Nanobody replacements against a Sagittula sensory box histidine kinase

The binder covers a surface of helix, strand and loop, with both nonpolar and charged side chains, on the sensory box sensor histidine kinase/response regulator from Sagittula. The sequence shown may be one domain of that protein. All structures and outcomes here are computed predictions, not measurements.

Target: MPDKRVLIVDDNADLARLMAEICRVLGHDALVAQDLNSGLEALTAGPRVALTLVDVSLPGGRNGFDFVDQARAIQPDLVYALMSGLGSSAERPAHHEDTTVLQKPIPMDQLKAILGGLKKAP

Starting nanobody: QVQLQESGGGLVQAGGSLRLTCALSERLDGSARLGWFRQPPGKEREFVASLSESSGRTHYTDSVKGRFTISRDNAENTLYLQMNSLKTEDTAVYYCAAGYLFGPGSEEAYHYWGQGTQVTVSS

Here is the predicted structure of the unmutated complex.
Amino acid sequence: MPDKRVLIVDDNADLARLMAEICRVLGHDALVAQDLNSGLEALTAGPRVALTLVDVSLPGGRNGFDFVDQARAIQPDLVYALMSGLGSSAERPAHHEDTTVLQKPIPMDQLKAILGGLKKAP
Amino acid sequence: QVQLQESGGGLVQAGGSLRLTCALSERLDGSARLGWFRQPPGKEREFVASLSESSGRTHYTDSVKGRFTISRDNAENTLYLQMNSLKTEDTAVYYCAAGYLFGPGSEEAYHYWGQGTQVTVSS
């Protein structure tokens, strides 16, 4: 059984599936959603989502910051990061100045550290 | 692999002060979040304070607001927790932590952890 569930929200289906496969190889259940609405549905669809990784750019003129604003209303203790080809240089709303924006692609050592932390605290 | 090492713990009288130090073995990038957690005797580990590298914004658990200050020294790659007006309920093992996720009070946001330093506040 996977230890923790990861939600990946990215409209690039091939990249999202690759990230989900990496999560599964590293021992974590993973879900993929390709837009804001399906991502929000996934948060409520089963076991608690321990980590959400969401692309800054989403279909229909939507963005990952809007997604996490709405997701936090559903799961106030949401743990997340945004992803962007621009990384920490991505433009962001004023109320998100301390929100993490990771560089796409996420370096493997960084992804392993992130996923390793989901299993247990010391 | 980033390693974290706490120091500065010890025995202190109530009302006193301590400064905890956390040395990081290498520099984390500007996406990092740094934090302090504590485990009181017989209790679960709980959030104390966090600092966002990208914004400098800090968060504190309610019971330490106004008494504790999280800060860091980039030149020495060091995180601090200044603890003032200490109370007996502050007695705990204190852990520094670092991670790349947003979730300042959630242990799941942090993936590098120190081994802890004991703080004992006597009346």

Numbering runs sequentially along each chain, without an antibody scheme. Replacements are always in the binder, and each mutant is compared with the parent sequence, the best design up to that point.

1. The first mutant carries S54->G and S55->G in CDR2 and H111->N in CDR3. Predicted binding is weaker. Binder S55 rests against target loop residues E97 and D98, which S54 grazes, but neither glycine holds a steady contact. Binder H111 lies on target helix residues A113 and I114, whereas asparagine only brushes A113 and G117. Lost packing at either site could be responsible, and the parent sequence stays.

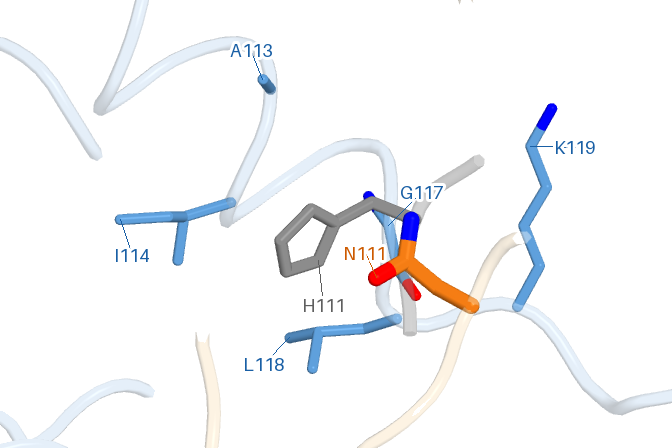
H111->N near target A113, I114 and G117, with the old side chain gray, the new one orange and target residues blue. These views use one predicted model apiece and draw its polar contacts as dashes; the text follows the consensus of the predictions, so the two can differ.

2. Combining S31->G in CDR1 with G103->R and H111->D in CDR3 gives a predicted loss. Binder position 31 has only faint contact either way. The new arginine hydrogen-bonds to the backbone of target D77, and the aspartate still meets target A113 and I114, though a charge suits these nonpolar neighbors poorly. Binder R33 also loses its salt bridge to target D98, while R57 gains one. No single cause stands out, and the mutant is dropped.

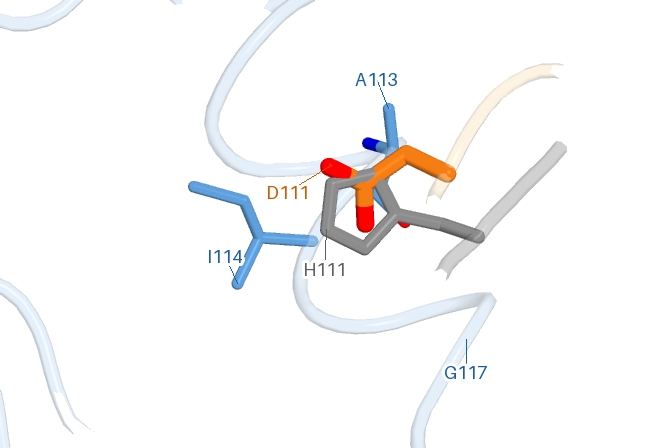
H111->D beside target A113, I114 and G117.

3. With Y100->H and L101->D in CDR3, the modelled interaction gets much weaker. In the parent sequence, binder Y100 covers target Q110 and I114, and binder L101 sits among target L51, V79 and I114. The mutant cannot be placed reliably, so its contacts are unknown. Burying a carboxylate in that hydrophobic patch would probably be costly, but the histidine may contribute too. Neither replacement is kept.

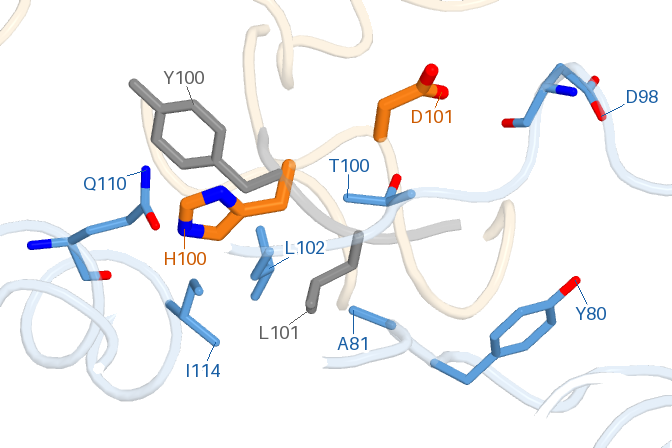
Y100->H and L101->D laid onto the parent's pose, near target Y80, A81, Q110 and I114.

4. The single replacement F102->Y in CDR3 is predicted to be beneficial. Binder F102 lies against target Y80 and D98, and its backbone hydrogen-bonds to the backbone of Y80. Tyrosine preserves all this and also reaches target R72. The hydroxyl plausibly extends the ring toward a polar partner without disturbing its fit. This mutant becomes the parent sequence.

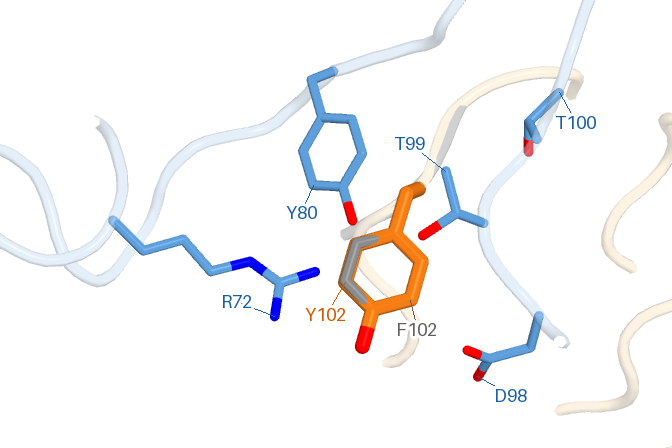
F102->Y among target R72, Y80 and D98.

5. Next come R33->L in CDR1 and Y102->E, and predicted binding is far weaker. Leucine cannot reproduce the salt bridge from binder R33 to target D98 and finds no steady partner. Glutamate keeps the backbone bond to target Y80, but trades R72 and D98 for target T99 and T100, hydrogen-bonding to the latter. Removing a positive charge and adding a negative one near an acidic loop may both hurt. The parent sequence is unchanged.

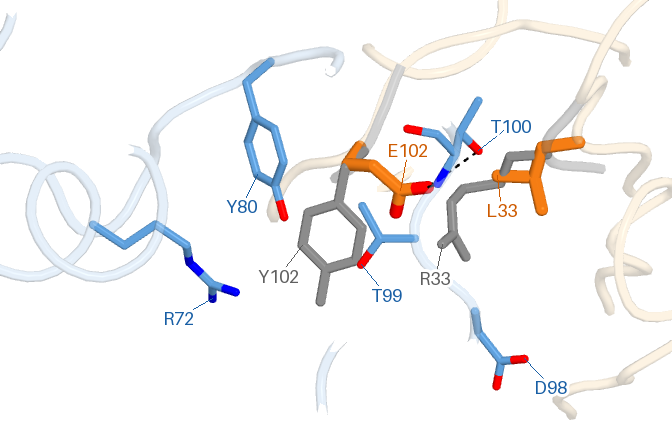
Y102->E and R33->L with target R72, Y80, D98, T99 and T100.

6. S31->L, H111->W and Y112->F together bring a large predicted loss. Leucine has less contact with target T100 than serine does, and phenylalanine loses the hold of binder Y112 on target A113. Tryptophan still covers target A113 and I114, but binder Y100 slips off target Q110. The bulkier side chains may shift the loops, although the effects cannot be separated. All are discarded.

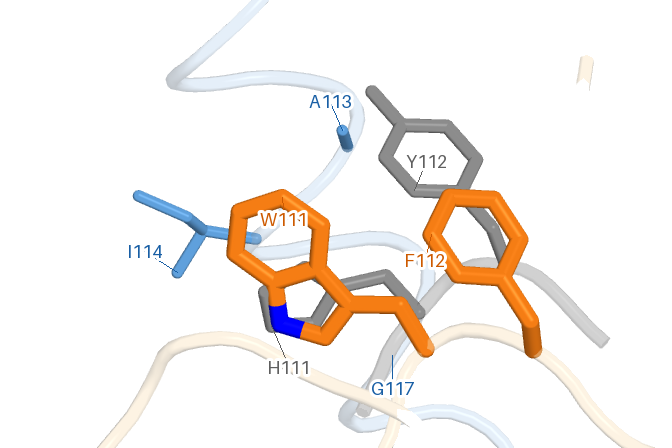
H111->W and Y112->F beside target A113, I114 and G117.

7. E108->T in CDR3 is predicted to be neutral. The glutamate forms a salt bridge with target K4 and leans on target A121, while threonine merely skims target V79, G117 and L118. The salt bridge thus seems dispensable, though new contacts elsewhere, including a hydrogen bond from binder D29 to target Q110, may compensate. The parent sequence stands.

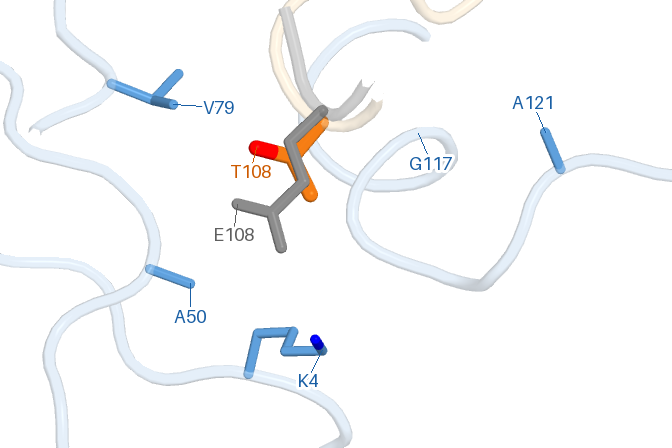
E108->T near target K4, V79, G117 and A121.

8. Pairing R57->V in CDR2 with E108->L makes the modelled interaction stronger. Valine gives up a salt bridge to target E97 and instead nestles against E97 and D98. Leucine gives up the one to target K4 and settles on target V79, L118 and A121. It plausibly fills a hydrophobic patch that threonine hardly reaches, but neither replacement is tested alone. Both enter the parent sequence.

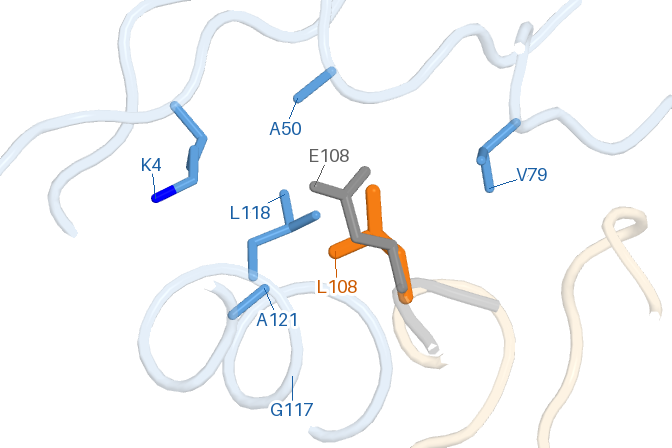
E108->L with target K4, V79, L118 and A121.

9. For G30->E in CDR1 and S52->T in CDR2, predicted binding is about the same. Marginal contacts become hydrogen bonds, from glutamate to target S88 and from threonine to target D98. Such bonds may add little because the same groups can otherwise bond to water. Neither replacement is carried forward.

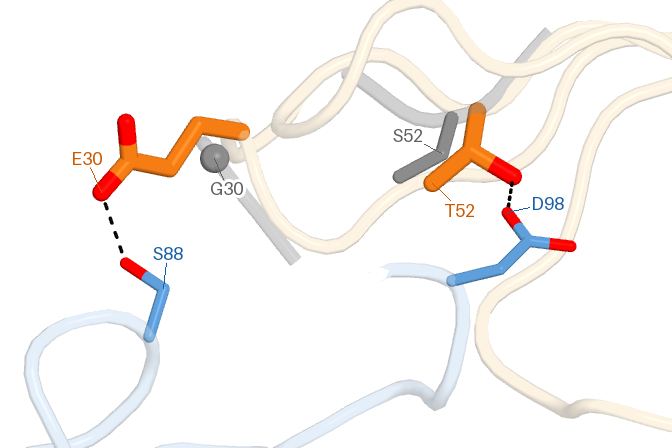
G30->E and S52->T with target S88 and D98.

10. E107->A in CDR3 produces no appreciable predicted change. Neither side chain makes lasting contact with the target, which probably explains why the charge can go without effect. The parent sequence retains glutamate.

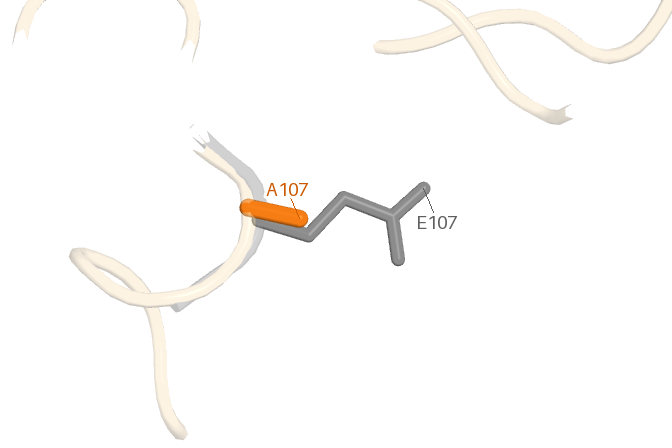
E107->A, with no target residue close enough to be drawn.

11. The mutant with G30->S, S54->G and Y100->L shows a predicted gain. Binder S30 now hydrogen-bonds to target S88, and binder S31 to the backbone of target V101, while G54 loses a faint contact with S88. Leucine keeps the tyrosine's contacts with target Q110 and I114 but leaves target L102, so a ring appears unnecessary here. Credit cannot be divided, especially as S54->G also occurs in mutant 1. All three join the parent sequence.

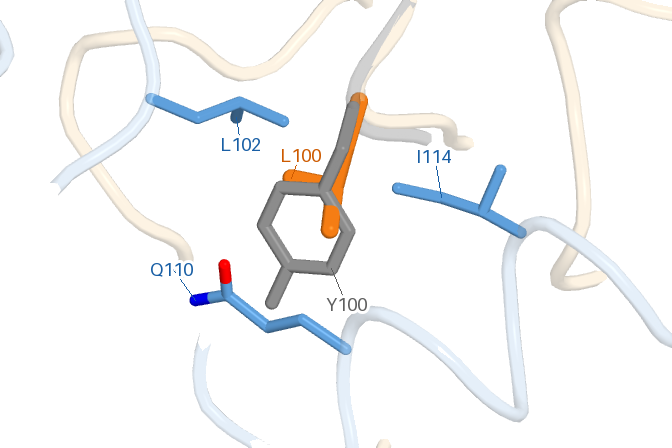
Y100->L beside target L102, Q110 and I114.

12. Y102->D on its own is predicted to be strongly deleterious. Like the earlier glutamate, aspartate retains the backbone bond to target Y80, leaves target R72 and D98, and turns to target T99 and T100. Its hydrogen bonds to T100 apparently cannot make up for the missing ring and a negative charge near target D98. This suggests that the acid also contributes to the predicted loss in mutant 5. Tyrosine stays.

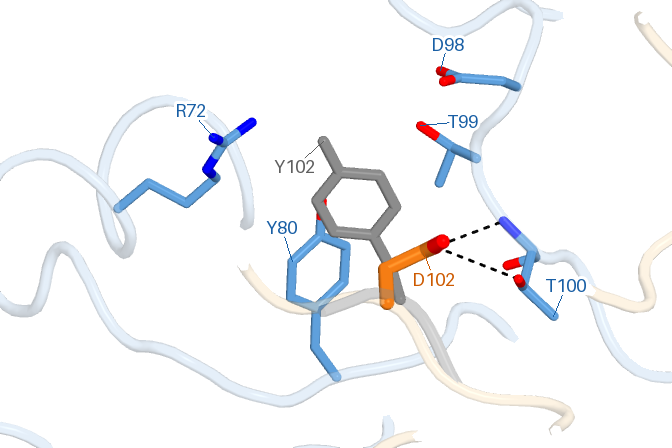
Y102->D among target R72, Y80, D98, T99 and T100.

13. Under Y102->F, the modelled interaction gets weaker. The ring still meets target Y80 and D98, and the backbone bond survives, but contact with target R72 disappears, as does a hydrogen bond from binder H59 to D98. This mirrors mutant 4 in a different background and supports a real role for the hydroxyl in the model. The parent sequence keeps tyrosine.

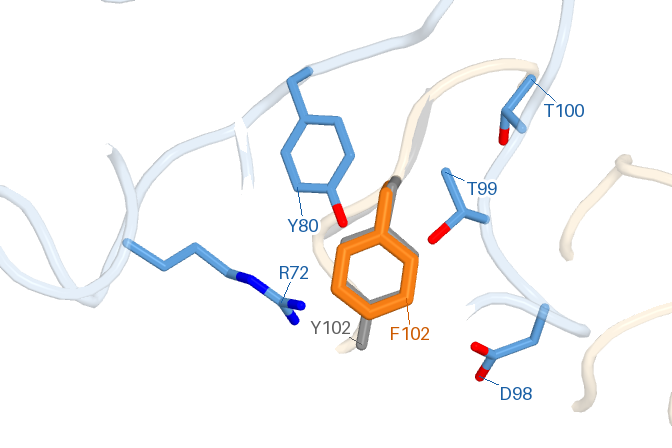
Y102->F with target R72, Y80 and D98.

14. When S31->L, R33->I and H111->F are combined, predicted binding is much weaker. In the parent sequence, binder S31 bonds to the backbone of target V101, R33 grips target D98 by both charge and backbone, and H111 covers target A113 and I114. No dependable pose emerges for the mutant. Nonpolar side chains cannot supply those polar bonds, a plausible but unisolated cause, and the mutant is set aside.

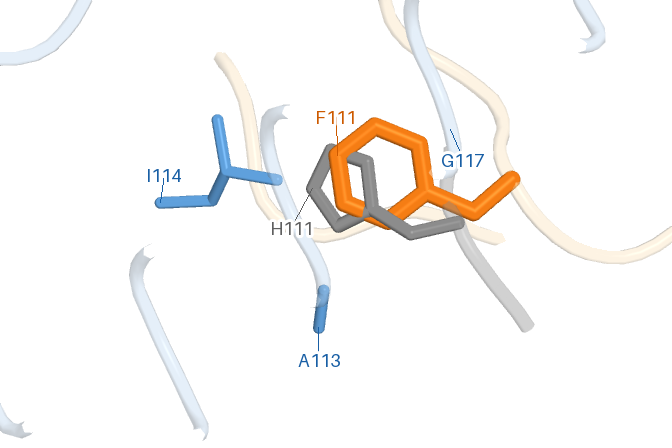
H111->F near target A113, I114 and G117.

15. S31->G with L100->P results in a large predicted loss. Both new residues make backbone contact with target T100, but the bond from binder S31 to target V101 is gone, and binder position 100 no longer covers target Q110 and I114. Binder S30 and Y112 also release target S88 and A113. Proline's restricted backbone may reshape CDR3, though the glycine could share the blame. Neither is retained.

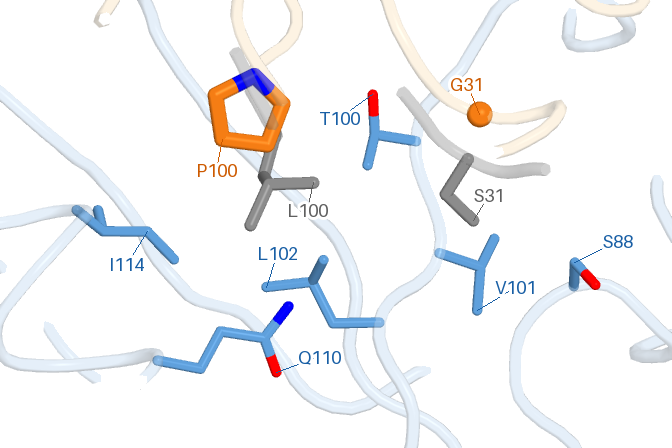
L100->P and S31->G with target S88, T100, V101, Q110 and I114.

The best design overall is mutant 11, which carries G30->S, S54->G, R57->V, Y100->L, F102->Y and E108->L. Its predicted binding is far stronger than that of the starting nanobody, and its interface is modelled with confidence.

Final nanobody: QVQLQESGGGLVQAGGSLRLTCALSERLDSSARLGWFRQPPGKEREFVASLSEGSGVTHYTDSVKGRFTISRDNAENTLYLQMNSLKTEDTAVYYCAAGLLYGPGSELAYHYWGQGTQVTVSS

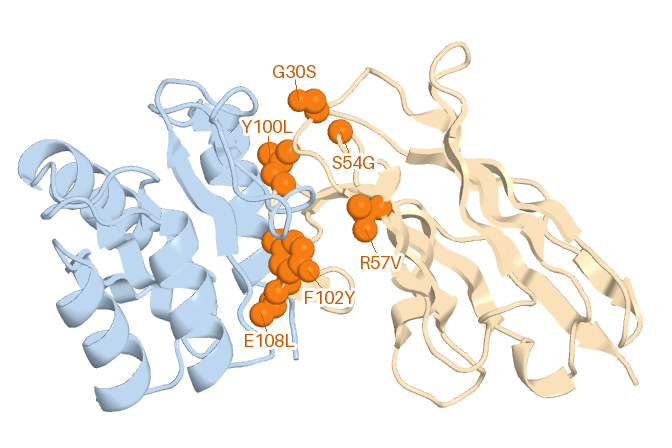
The final complex, with the target pale blue, the binder pale orange and side chains that differ from the start as orange spheres.

The predictions favor a hydrophobic CDR3 flanked by polar contacts. The clearest preference is tyrosine at binder position 102, which spans target R72, Y80 and D98; phenylalanine does less well, and aspartate far less. The best design also has leucines at binder positions 100, 101 and 108, covering the target patch of L51, V79, I114 and L118, with binder H111 and Y112 on the helix at target A113.

Around that core, the favored design keeps binder R33 paired with target D98, a compact valine at binder position 57 against target E97 and D98, and serines at binder positions 30 and 31 bonding to target S88 and V101. The predictions argue against acids at binder positions 101 and 102, proline at 100, and replacing S31, R33 or H111, although only the evidence at 102 comes from single replacements. Extra hydrogen bonds alone bring no assured predicted gain, and the salt bridges at binder positions 57 and 108 appear expendable.